# Designing a minibinder against the chaperone NapD

The target is the chaperone NapD from Azospirillaceae, or possibly one domain of it.

Target sequence: MTAPPTRPDTAAGELHIASLLVQVRPDREAAVRTALAAMPGTEIALQERAKMVVTLEGPDEGWIAGRMSDIQHLDGVLAALLVFHHAGPAEAGAI

Starting minibinder: SLEEILKNPEGVLELLKELLADDPEAARLFEKAKNDPEFVAFHREEAKKYIKNIEEIRKMVDDPDIFRLIEKAILKNFKLSTRHWLRRNQ

A model of the two together, with the target as the first chain:
Amino acid sequence: MTAPPTRPDTAAGELHIASLLVQVRPDREAAVRTALAAMPGTEIALQERAKMVVTLEGPDEGWIAGRMSDIQHLDGVLAALLVFHHAGPAEAGAI
Amino acid sequence: SLEEILKNPEGVLELLKELLADDPEAARLFEKAKNDPEFVAFHREEAKKYIKNIEEIRKMVDDPDIFRLIEKAILKNFKLSTRHWLRRNQ
Repeated sequence: MTAPPTRPDTAAGELHIASLLVQVRPDREAAVRTALAAMPGTEIALQERAKMVVTLEGPDEGWIAGRMSDIQHLDGVLAALLVFHHAGPAEAGAI
Repeated sequence: SLEEILKNPEGVLELLKELLADDPEAARLFEKAKNDPEFVAFHREEAKKYIKNIEEIRKMVDDPDIFRLIEKAILKNFKLSTRHWLRRNQ
């Protein structure tokens, strides 16, 4: 046996990408935008009036669920609806 | 429409080519991968998920301006997931 077969080791975990439709009170738009901008892995992709498309990028499903909960509990957020959720292997360097 | 494009396997590949056009490395990898059965199968399954999600969202939202925002979010997710696939598998 010249060499045992070895599986390539990829240290990378998963990449989760989710999109939320977030509805806010019109008088809280600026405060909600500020709060979202302060959250890592969170981006306002588009906004029209008091409705926002917010994208989340994180390492696992629990992280996504936790960030959704954080957003749902922001003062001024009326609703946060999960529009789309993708999970796949995270980008990693070759070994 | 996005739904009609996603139902057509060749439409999916044309959409991906347009989405990746601003990233020359990803575009080059795509041109090799588009004939790979695993790539095609992966994206066909992703397109089915998007279509199902669009159908469910349409039941809850009937404002065309909001739907346009949702379509843009789906395109961003599709682009990102494809770039990740290409870089890990090429």

All structures and binding effects described here are computed, and none is measured.

## Binder helices 2 and 5

Problem: The starting design has no reliable docked position, so binder I66 in helix 5 has no known partners. What does I66D do?

Solution: The replacement is predicted to be neutral. The binder still cannot be placed with confidence, so the starting sequence remains the best design so far.

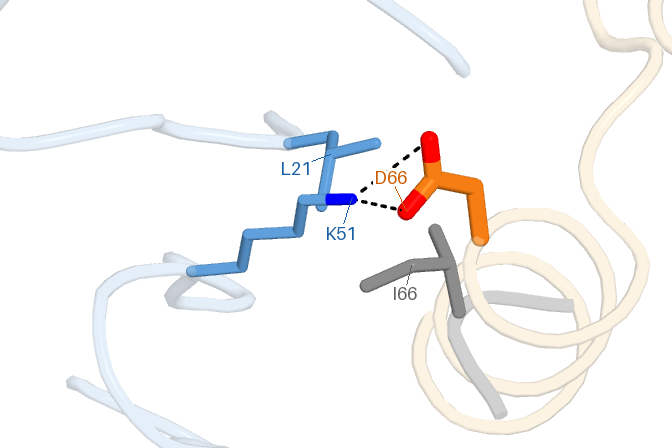
Binder I66D near target L21 and K51, with the old side chain gray, the new one orange and target residues blue. In every panel, a dashed line is a polar contact in that particular model; the text counts only contacts that most of the models share.

Problem: Binder L13 in helix 2 and S81 in helix 5 likewise have no assignable contacts. How does L13K/S81V fare?

Solution: The pair is superior by the score and becomes the best design so far. The binder now docks, with V81 against target H86 and K13 making no lasting target contact. Valine may offer the histidine ring a better nonpolar surface, though neither replacement is tested alone.

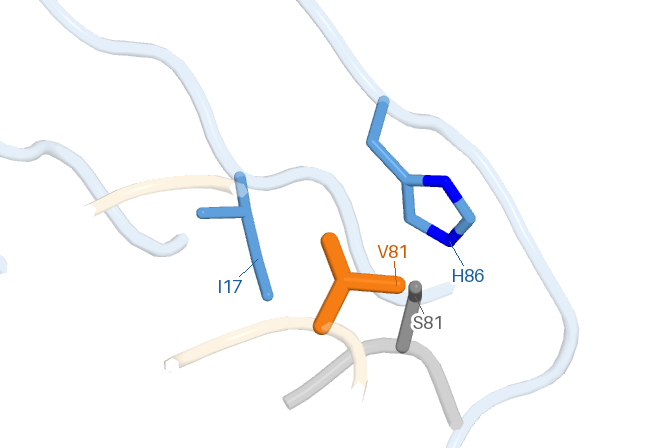
Binder S81V with target I17 and H86.

## Around target V83, F84 and L21

Problem: Binder N53 in helix 4 hydrogen-bonds to the backbone of target V83 and rests against target F84. What follows from N53E?

Solution: The prediction barely moves, and N53 stays. E53 lies against both residues without the hydrogen bond, while binder R88 reaches target E91. That bond appears dispensable, at least with another polar side chain here.

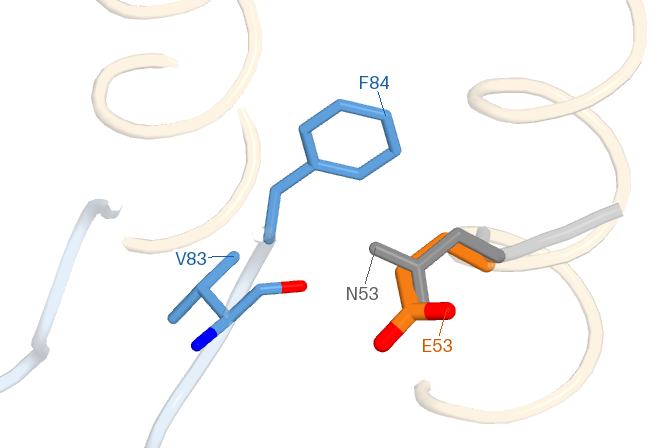
Binder N53E with target V83 and F84.

Problem: With binder N53 still beside target V83 and F84, what about N53I?

Solution: This is predicted to be strongly deleterious and is dropped. The binder no longer docks reliably. Since glutamate also gives up the hydrogen bond, the likelier trouble is a nonpolar, beta-branched side chain beside the target's polar strand backbone.

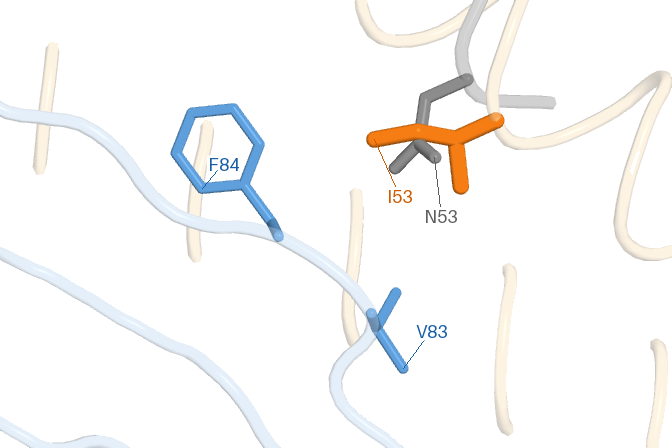
Binder N53I with target V83 and F84.

Problem: Binder Y50 in helix 4 touches target F84, and binder L69 in helix 5 touches target L21, E48 and K51. How does Y50V/L69Y compare?

Solution: It comes out behind in the prediction and is discarded. The docked position becomes uncertain. Valine may be too short to reach F84, or tyrosine too bulky for the leucine's place, and this step cannot separate the two.

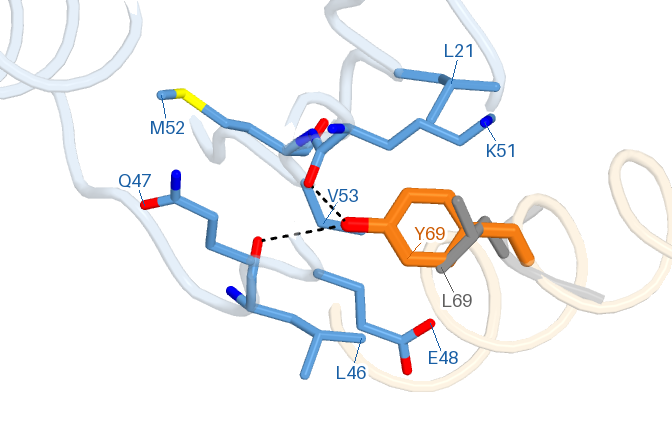
Binder L69Y with target residues including L21, E48 and K51.

## Helix 5 along the target's strands

Problem: Binder I70 sits against target V83. What is the effect of I70V?

Solution: The computed effect is neutral, so I70 remains. Valine keeps the V83 contact, and farther along, binder H84 and R87 meet target E91. A slightly smaller hydrophobic side chain seems sufficient.

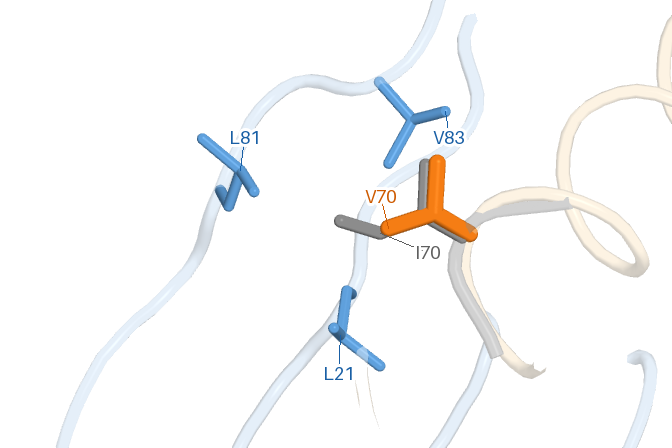
Binder I70V with target L21, L81 and V83.

Problem: Binder R87 has no consistent partner on the target. Does R87K matter?

Solution: The two designs are about level by the score, and R87 is retained. K87 touches target E91 in a loop. Both side chains are long and positive, so they probably serve similarly near this acid.

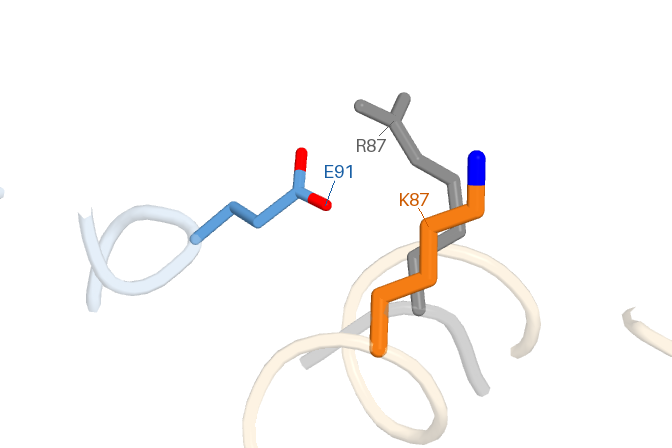
Binder R87K with target E91.

Problem: Binder K76 touches target A45 and T55, while binder H84 contacts target L15 and I17 and hydrogen-bonds to target E57. What comes of K76I/H84S?

Solution: The pair is computed to be highly favorable and becomes the best design so far. I76 rests on target A45 and V53, and S84 only grazes target L15, I17 and E91. Binder N77 gains a hydrogen bond to the backbone of target S19, binder I70 reaches target L81, and binder R87 meets target E91. Isoleucine plausibly suits the nonpolar patch better than lysine, but the smaller serine may also help the helix settle.

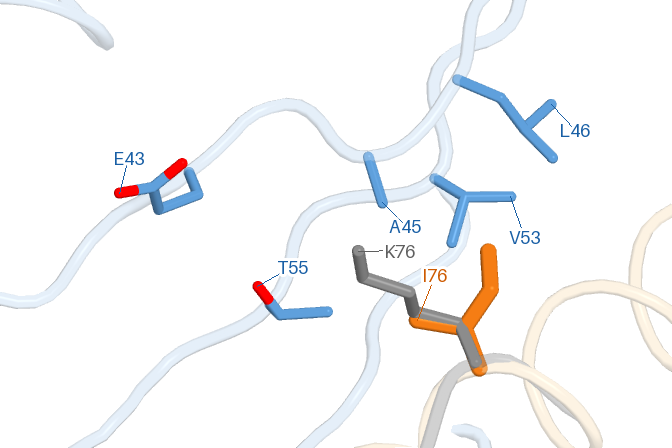
Binder K76I with target residues including A45, V53 and T55.

Problem: Binder I76 now lies on target A45 and V53. What happens with its isomer, in I76L?

Solution: Leucine is far inferior by the score, so I76 stays. L76 touches target A45 and T55, as lysine did, and misses V53. Binder N77 loses its backbone bond and packing with target S19, and binder I70 leaves target L81, although binder R68 gains a salt bridge to target E48. Hydrophobicity alone is apparently insufficient: isoleucine's branching may seat the helix for its other contacts.

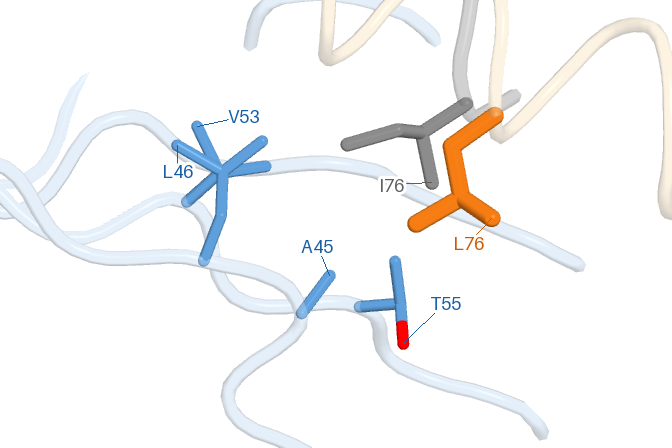
Binder I76L with target A45, L46, V53 and T55.

## Helices 4 and 5 side by side

Problem: Binder F42 in helix 4 leans on target H86, and binder I70 on target L81 and V83. Where does F42Y/I70D land?

Solution: It is computed to be unfavorable and is set aside. Y42 only brushes H86, and D70 hardly reaches target L21 and V83. Binder V81 loses target I17, while new polar links form to target E48 and S19. A charge among hydrophobic residues is a plausible cost, though the tyrosine may contribute.

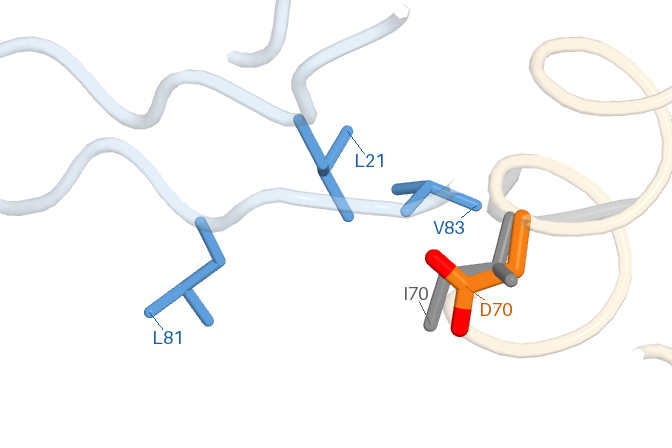
Binder I70D with target L21, L81 and V83.

Problem: Binder F42 touches target H86. Binder N77 hydrogen-bonds to the backbone of target I17 and S19 and to the S19 side chain, and contacts target F84. What does F42I/N77Q do?

Solution: The pair is predicted to be neutral and is not adopted. I42 has no persistent target contact, whereas Q77 preserves the hydrogen bonds and lies against I17 and F84. This suggests that either amide can serve at 77 and that the ring at 42 adds little, unless the effects cancel.

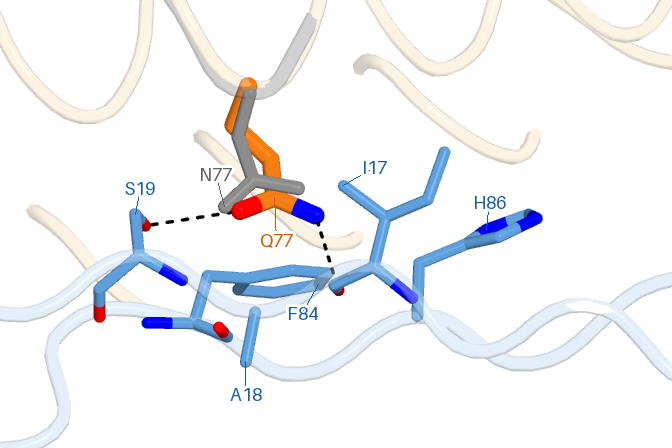
Binder N77Q with target residues including I17, S19 and F84.

Problem: Binder I66 touches target K51, and binder L69 touches target L21, E48 and K51. How does I66L/L69F perform?

Solution: The pair comes out behind in the prediction and is not kept. L66 skims L21 and K51, while F69 adds target L46, M52 and V53 to the leucine's partners. Yet binder I70 loses target L81, binder V81 loses target I17, and binder N77 loses its backbone bond to target S19. The ring may wedge the helix out of place. That would fit the earlier tyrosine, but neither aromatic is tested alone.

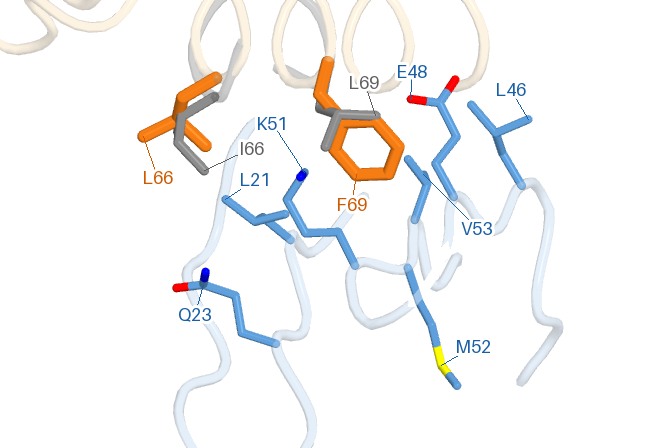
Binder I66L/L69F with target residues including L21, L46, E48, K51 and V53.

Problem: Binder I66 again starts against target K51. What about I66E?

Solution: It is level by the score, leaving I66 in place. E66 forms a salt bridge with K51, and both it and binder I70 touch target L21. The cost of partly removing these charges from water may offset their attraction.

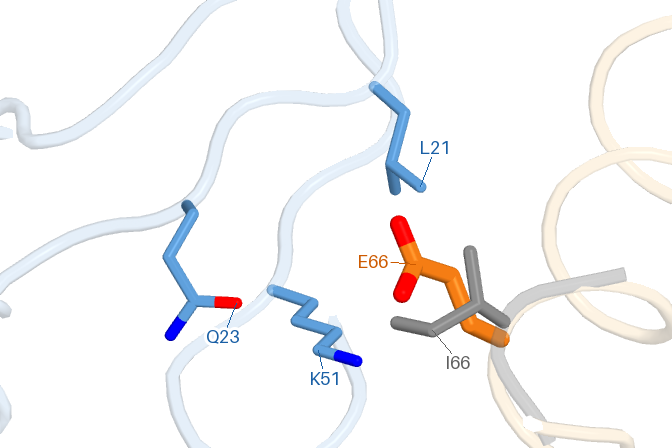
Binder I66E with target L21, Q23 and K51.

## Around target L81, E91 and H86

Problem: Binder I57 in helix 4 makes only glancing contact with target V83. What does I57F bring?

Solution: The replacement is predicted to be beneficial and gives the best design so far. F57 lies against target L81 and V83, taking over L81 from binder I70. Binder N77 and V81 lose some packing on target S19 and I17, respectively. The larger ring probably covers hydrophobic surface beyond isoleucine's reach.

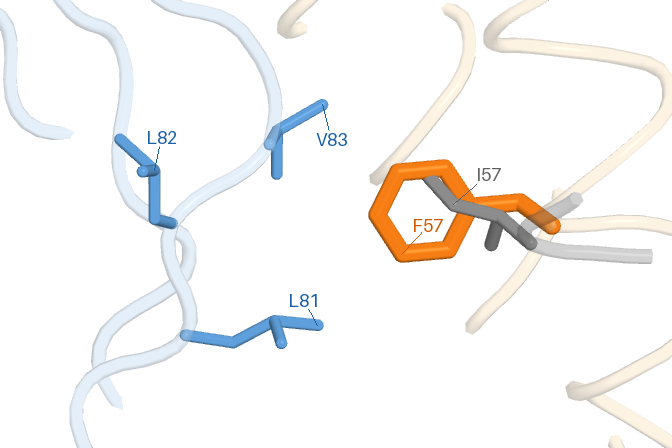
Binder I57F with target L81, L82 and V83.

Problem: Binder R68 forms a salt bridge with target E48, and binder S84 lightly touches target L15, I17, P89 and E91. How does R68Q/S84E turn out?

Solution: The prediction is essentially unchanged, and neither replacement is carried forward. Q68 has no regular partner. E84 contacts L15 and hydrogen-bonds to the E91 backbone, but also sits near that residue's negative charge. Gains and losses may balance, or both positions may matter little.

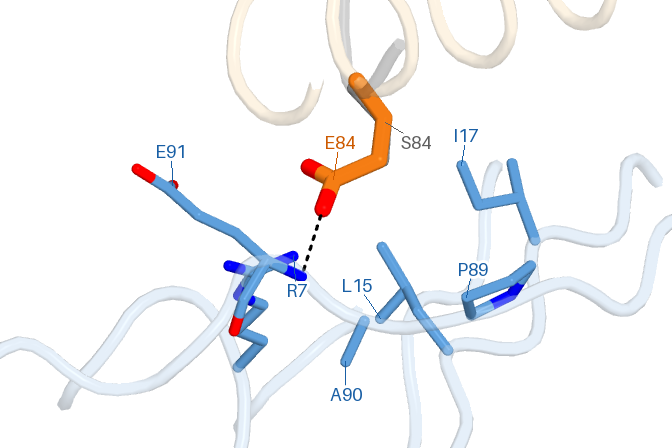
Binder S84E with target residues including L15, I17, P89 and E91.

Problem: Binder E46 in helix 4 hydrogen-bonds to target H86. What is the result of E46Q?

Solution: The computed effect is neutral, so E46 is kept. Q46 scarcely meets H86, and binder N77 loses its backbone bond to target S19. The contacts do not explain why these losses cost so little.

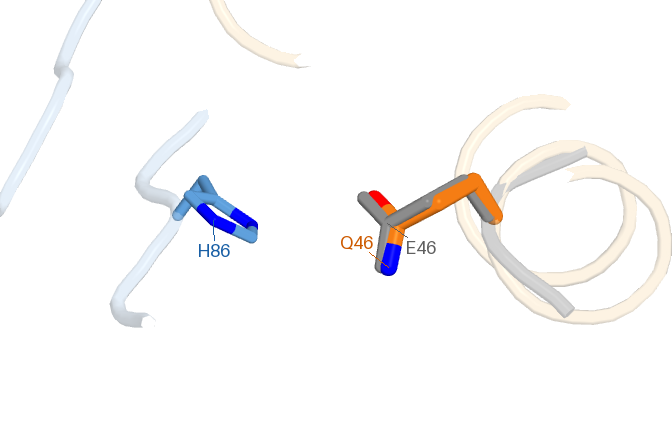
Binder E46Q with target H86.

## The whole interface

The best design overall carries L13K/I57F/K76I/S81V/H84S. It is far superior to the start by the score, and its interface is predicted with confidence.

Final sequence: SLEEILKNPEGVKELLKELLADDPEAARLFEKAKNDPEFVAFHREEAKKYIKNIEEFRKMVDDPDIFRLIEKAILINFKLVTRSWLRRNQ

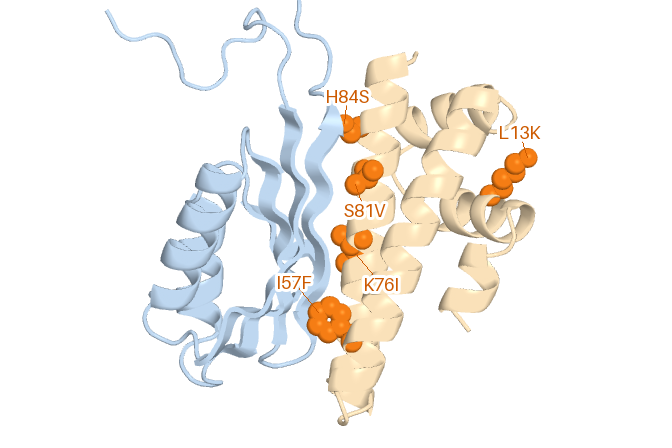
The final complex, with the target pale blue, the binder pale orange and side chains that differ from the start as orange spheres.

The predictions favor binder helices 4 and 5 lying against the target's strands with well-fitted hydrophobic side chains. The clearest preferences are isoleucine at binder 76, over target A45 and V53, and phenylalanine at binder 57, over target L81 and V83. Binder 70 accepts isoleucine or valine against target V83. The best design also keeps binder Y50 on target F84, binder L69 on target L21 and binder V81 on target H86, though their separate contributions are unresolved.

Beside the target's strand backbone, the predictions favor polar groups: asparagine or glutamate at binder 53, and an amide at binder 77 facing target I17 and S19. Binder 46, 66, 68, 84 and 87 tolerate some change, and adding a salt bridge does not by itself improve predicted binding.

The replacements to avoid most firmly are N53I and I76L. Aromatics at binder 69, aspartate at 70 and valine at 50 are also suspect, but each appears only as part of an unfavorable pair.